Substitutions in a minibinder against an AsnC-family transcriptional regulator

The target was an AsnC-family transcriptional regulator from the TACK group.

Target sequence: MDGLDIEILRELVRDGRITVSDLAKKLGVPRTTLDSRMRKLVESGIIKRFTALIDYKKIGYQITAFVLVQIKRRKPEQDKSNQEIFIEEIARESEGREDLPWIEEAHIITGDYDILLKVRARDMDELTRFLITELARHPDVERTHTMMVLKSPYSSVAPLEKFSP

Starting binder sequence: MKFEEKYKKAKLKFELEIEEFEDGHFLSLNATLDYLKDGGKTKPKVDVDLPVFVAKGDDEEFEKIKKLIYEFYDAIYEIAKEEFLK

Structure prediction before any mutation:
Amino acid sequence: MDGLDIEILRELVRDGRITVSDLAKKLGVPRTTLDSRMRKLVESGIIKRFTALIDYKKIGYQITAFVLVQIKRRKPEQDKSNQEIFIEEIARESEGREDLPWIEEAHIITGDYDILLKVRARDMDELTRFLITELARHPDVERTHTMMVLKSPYSSVAPLEKFSP
Amino acid sequence: MKFEEKYKKAKLKFELEIEEFEDGHFLSLNATLDYLKDGGKTKPKVDVDLPVFVAKGDDEEFEKIKKLIYEFYDAIYEIAKEEFLK
């Protein structure tokens, strides 16, 4: 990955809808060069996918919470850790049931807890039902700790200043 | 306010505080739900802790957080009661 590739990534982070023609003009390169570079960035997995950033509060997801989960130690039944198996299970349940909150992120972490979830819920009943019926009653869950997000005054999608050609 | 209720297989405890100080309000909700028969020694299965301080003069923020705390309290109480039946 070279300086041109970094400039491509920076421009796409600013405007994912920029046309190949406009981007090629802006970067001072032939369109065919740009097409080839973008294809390579996608094929290599540096660009994971093209998508939109949505303000989910504006479409009804008013509640954001972080949930710490401690699970029981068990002998794995597969090549995956207990934490990975648990995350896959609750993610599948969340996607399959309309009355459960959206699990936006799940992380395996160090410390006293094993898993950190970021969840978005449409109302407090939805979040609480997940906490009680899907987590507290789960046979592998030892304990949970929930932290409500009161404000989100900052988020960033890219380290533009730290991401130099 | 403190509140504790036992069900056949669970115990629910709340501590809800709203305190006024010269420079603002302290609001907190602590809620725990323990399973009493989930094998051996029990730990809180659900633990919620929402301590927050709202400076004097920010009435909109105070009312917003107060509403959130009471909504969470109501949801935990109703759903725990529904789930565990007395």

All structures were modeled, and the effects on binding are computed estimates that have not been tested experimentally.

In the first candidate, binder Lys43 to Ser was predicted to be neutral for binding. The lysine, on strand 4, only grazed target Gln70 and Glu142, and serine grazed Glu142 alone, so there was apparently little to lose. The starting design remained the template.

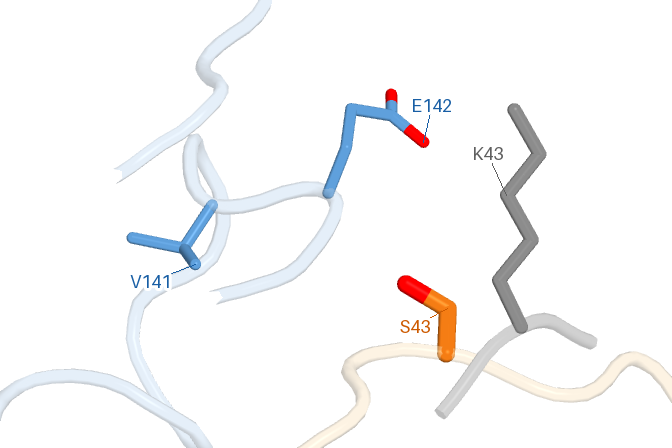
Lys43 to Ser near target Val141 and Glu142, with the old binder overlaid on the new pose, the old side chain gray, the new one orange and target residues blue. Each close-up shows one of several predicted models, with close polar atoms joined by dashes; the text counts only contacts that most of the models share.

The next candidate combined Pro44 to Arg, Phe72 to Glu and Ile76 to His, which together were predicted to hurt binding. No reliable pose emerged. In the template, Pro44 had lain at the margin of the interface, while on the binder helix Phe72 had packed against target Met124, Leu131, Thr146 and Met148, and Ile76 against Thr128. Placing a charge in that largely nonpolar patch was plausibly costly, but the individual effects could not be separated.

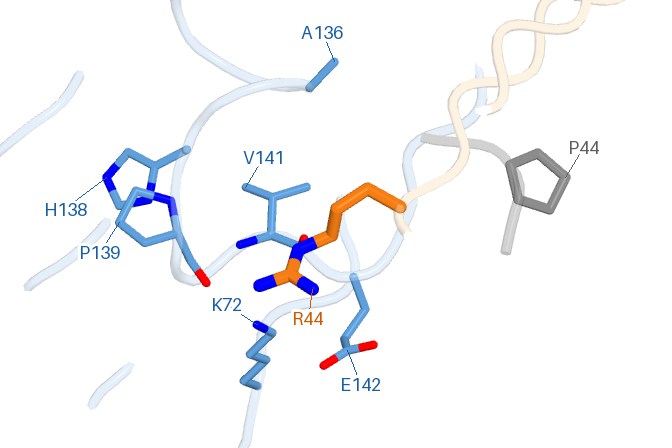
Pro44 to Arg, overlaid on the earlier pose, with target Lys72, Ala136, His138, Pro139, Val141 and Glu142.

A binder with Pro44 to Ser, Lys45 to Glu and Lys64 to Arg was a stronger predicted hit than the template. Unlike the proline, Ser44 hydrogen-bonded to the backbone of target Ala136 and packed on Glu142. Glu45 gave up the lysine's contacts with Ala136 and Val141 but paired backbone to backbone with Glu142 as well as Thr144, along the target's strand. On the helix, Lys64 had sat near the like charge of target Lys57, whereas Arg64 hydrogen-bonded to the Leu150 backbone. Any of these could have contributed, and all three were carried forward.

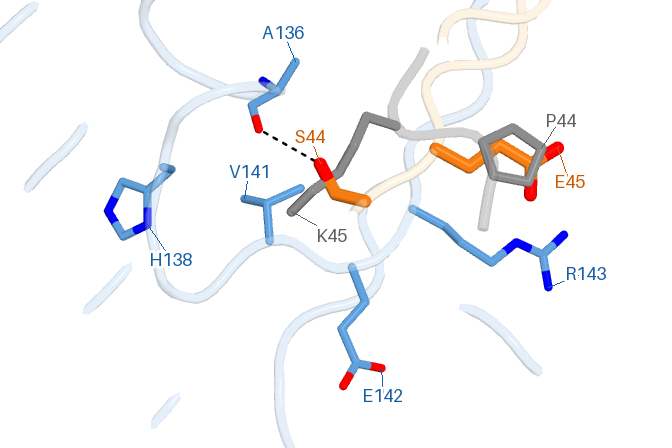
Lys45 to Glu and Pro44 to Ser, with target Ala136, His138, Val141, Glu142 and Arg143.

The Ala75 to Ser variant was expected to associate with the target more readily than the template. This helical alanine had packed on target Met124 and Thr128. Serine kept the Met124 packing and added hydrogen bonds to its backbone and to Asp125 and Thr128, suggesting that a small hydroxyl suited this polar spot. Ser75 entered the template.

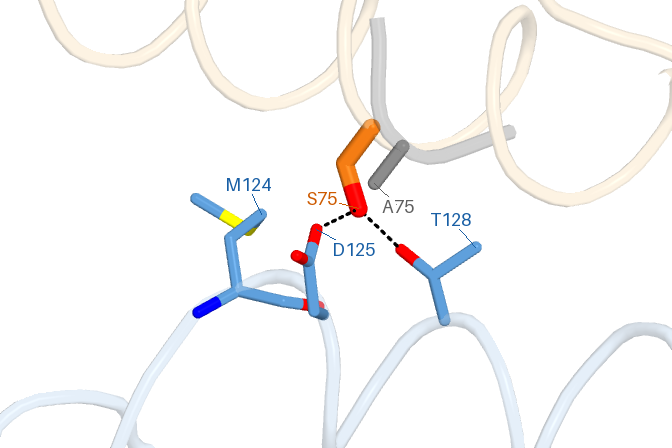
Ala75 to Ser, with target Met124, Asp125 and Thr128.

The same position was then changed again, Ser75 to Tyr, and the predicted outcome was a large decline in binding. Tyrosine packed on target Met124, Asp125 and Thr128 but made none of the serine's hydrogen bonds. Its ring was probably too bulky for a site where the two helices approached closely.

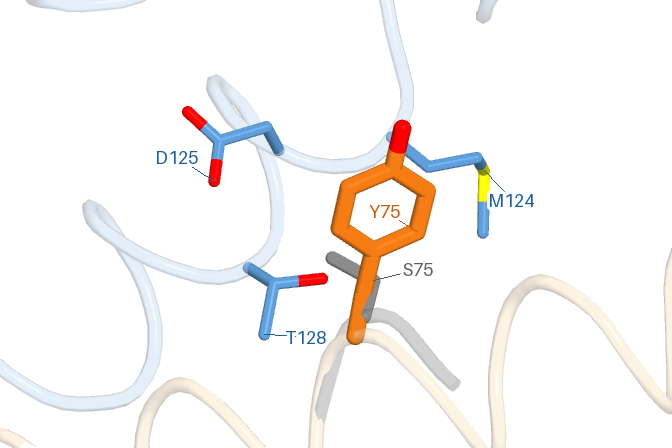
Ser75 to Tyr, with target Met124, Asp125 and Thr128.

As far as predicted binding went, Leu68 to Asn was detrimental. From the binder helix, leucine had packed on target Met124 and Met148, while asparagine reached only Met124. A polar amide was likely a poor partner for these greasy methionines.

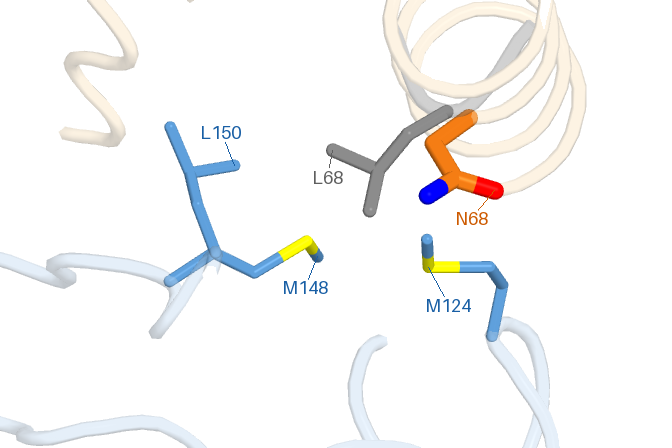
Leu68 to Asn, with target Met124, Met148 and Leu150.

The combination of Glu61 to Tyr, Phe72 to Leu and Ser75 to Leu was computed to be highly unfavorable for binding. Tyr61 replaced a salt bridge to target Lys151 with packing, and Leu72 kept Met124 but lost Met148. Leu75, like the earlier tyrosine, packed where serine had formed hydrogen bonds. Each of these helical substitutions removed an interaction, so none could be singled out as the cause.

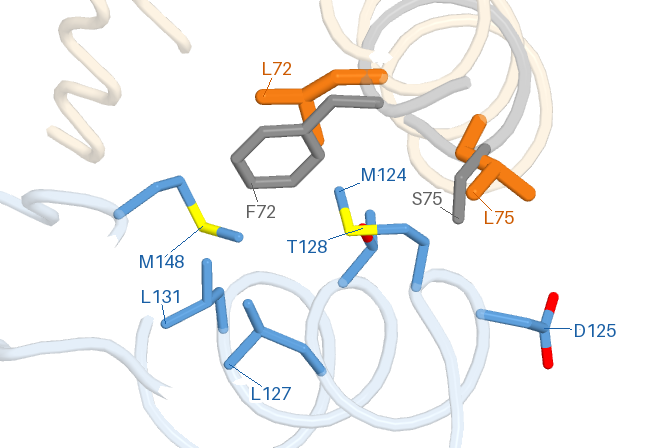
Ser75 to Leu and Phe72 to Leu, with target Met124, Asp125, Leu127, Thr128, Leu131 and Met148.

The next substitution was Glu83 to Pro, which greatly hurt modeled binding. Near the end of the binder helix, the glutamate had formed salt bridges with target Arg129 and Arg137 and packed on Thr133. Proline held no stable contact, and its neighbors suffered too: binder Glu82 lost its salt bridge to target Arg129, and Phe84 its packing on Ile132. Proline may thus have distorted the helix as well as removing a useful charge.

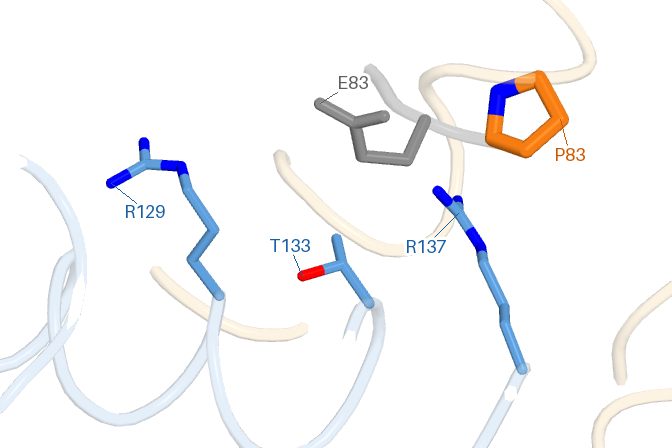
Glu83 to Pro, with target Arg129, Thr133 and Arg137.

A binder carrying Glu61 to Arg, Ile76 to Val and Glu83 to Ser was a weaker predicted hit than the template. Arg61 brought a positive charge to a position that had paired with target Lys151, and made no lasting contact. Ser83 merely brushed the target, forfeiting the salt bridges to Arg129 and Arg137. Val76 packed on Thr128, which the isoleucine had only skimmed in this template. The lost charge pairs were a likely explanation, although no substitution was isolated.

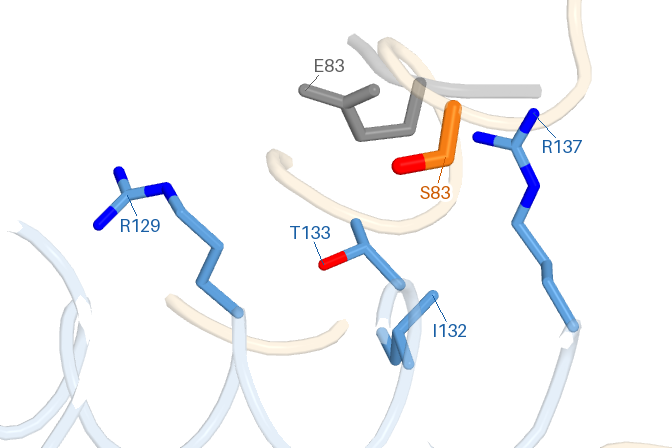
Glu83 to Ser, with target Arg129, Ile132, Thr133 and Arg137.

With Val48 to Ile, the binder was predicted to associate more readily than the template. The valine, on strand 4, had scarcely reached target Leu131 and Thr146, whereas isoleucine packed on Leu131. The extra carbon probably filled a small hydrophobic gap while preserving a branched shape that suits strands. Binder Lys37 also gained a hydrogen bond to the backbone of target Pro139. Ile48 was kept.

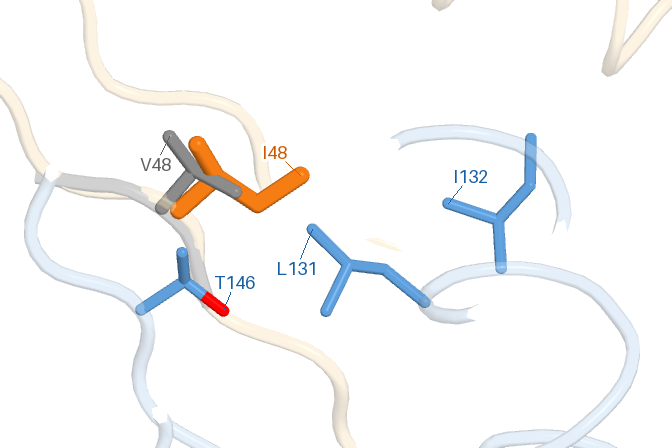
Val48 to Ile, with target Leu131, Ile132 and Thr146.

Three substitutions followed together, Lys37 to Asn, Ile48 to Met and Glu61 to Arg, and the computed outcome was a steep decline in binding. From strand 3, Lys37 had hydrogen-bonded to the backbone of target His138, Pro139 and Val141 in a loop, where the shorter asparagine made no steady contact. Arg61 again lost the salt bridge to target Lys151. Met48 packed on both Leu131 and Thr146, which pointed toward the polar losses as the cause without establishing it.

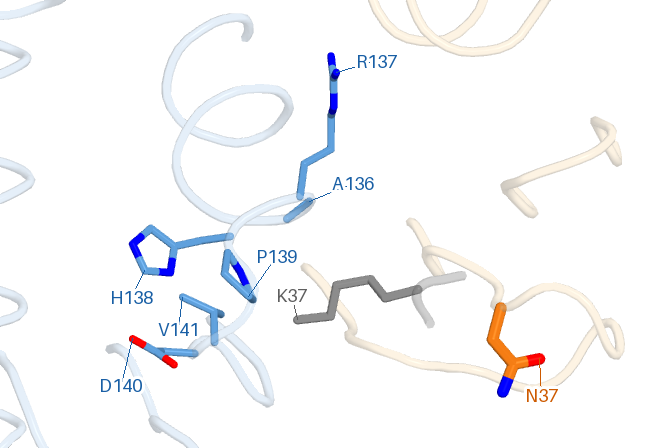
Lys37 to Asn, with target Ala136, Arg137, His138, Pro139, Asp140 and Val141.

For predicted binding, Ile79 to Phe was strongly detrimental. The isoleucine had rested against Asp125, Thr128, Arg129 and Ile132 on the target helix. Phenylalanine exchanged Asp125 for Thr133, while binder Ile76 lost its packing on target Thr128 and Glu82 its salt bridge to Arg129. The larger ring may have disturbed the fit between the helices.

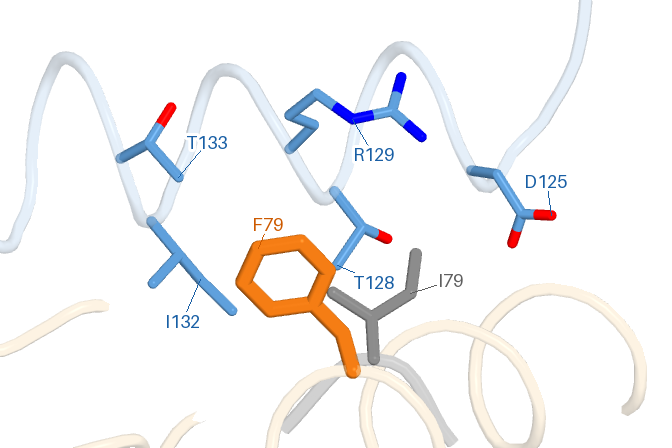
Ile79 to Phe, with target Asp125, Thr128, Arg129, Ile132 and Thr133.

Phe72 to Ile was predicted to be unfavorable for binding. In this template the ring packed on target Met124, Leu127 and Met148. Isoleucine kept the methionines but missed Leu127, and binder Leu68 and Ile76 also lost packing. Hydrophobicity alone seemed insufficient without the reach of the ring, consistent with the earlier candidates that carried Glu72 or Leu72.

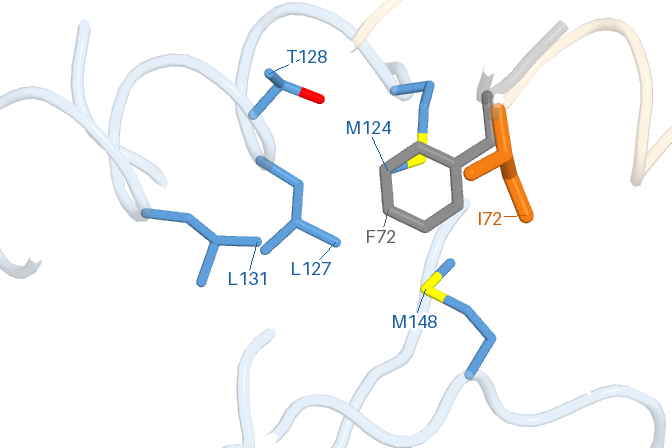
Phe72 to Ile, with target Met124, Leu127, Thr128, Leu131 and Met148.

Another candidate carried Ser44 to Arg, which was expected to hurt binding. Serine had hydrogen-bonded to the backbone of target Ala136 and Val141, and arginine extended this to Arg137 and His138. However, binder Lys37 lost its bonds to target His138 and Pro139. The two long, positive side chains may have competed for the same loop, so that the added contacts came at a neighbor's expense.

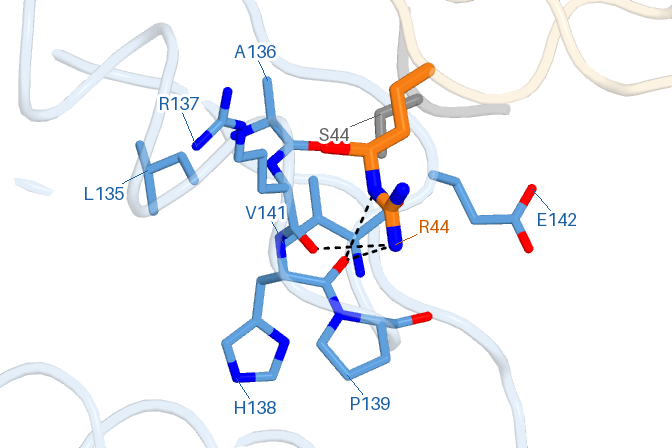
Ser44 to Arg, with target Leu135, Ala136, Arg137, His138, Pro139, Val141 and Glu142.

A binder with Phe84 to Tyr was a stronger predicted hit than the template. At the end of the binder helix, phenylalanine had packed on target Ile132. Tyrosine hydrogen-bonded to the backbone of that residue and packed on Arg137, while binder Val46 gained packing on target Leu131. The hydroxyl probably supplied a polar anchor without sacrificing the ring, and Tyr84 was retained.

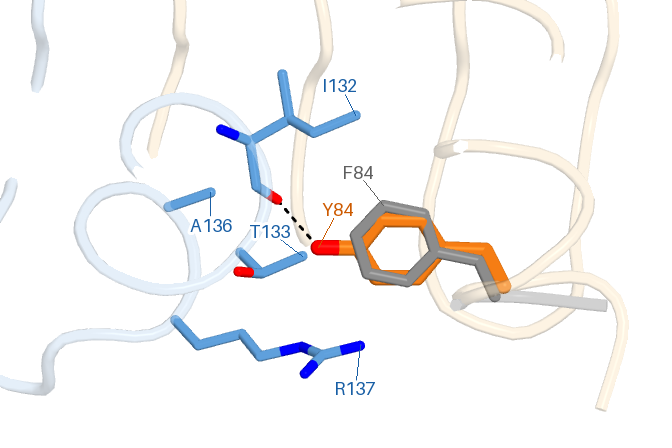
Phe84 to Tyr, with target Ile132, Thr133, Ala136 and Arg137.

This candidate was the best overall, with a confidently modeled interface and far better predicted binding than the starting design. It carried Pro44 to Ser, Lys45 to Glu, Val48 to Ile, Lys64 to Arg, Ala75 to Ser and Phe84 to Tyr.

Final binder sequence: MKFEEKYKKAKLKFELEIEEFEDGHFLSLNATLDYLKDGGKTKSEVDIDLPVFVAKGDDEEFERIKKLIYEFYDSIYEIAKEEYLK

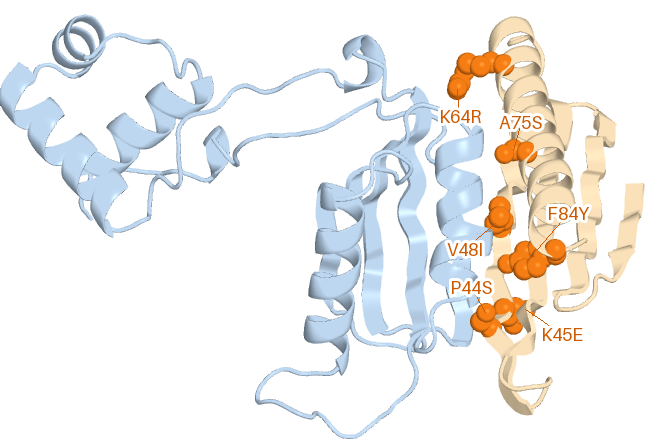
The final complex, with the target pale blue, the binder pale orange and side chains that differ from the start as orange spheres.

Overall, the predictions favored a binder strand pairing through positions 45, 47 and 49 with target Glu142, Thr144 and Thr146, beside a closely fitted helix. The target's nonpolar patch of Met124, Leu127, Leu131 and Met148 was best served by binder Ile48, Leu68 and aromatic Phe72. Along the target helix, the models preferred a small hydroxyl at binder position 75, isoleucine at 79 and tyrosine at 84. They favored an acid at 83 facing target Arg129 and Arg137 and, on evidence only from combined substitutions, an acid at 61 facing Lys151 and a lysine at 37 reaching the loop backbone. They disfavored bulky residues at binder positions 75 and 79, a polar residue at 68, loss of the ring at 72, proline at 83, and arginine in place of the small serine at 44.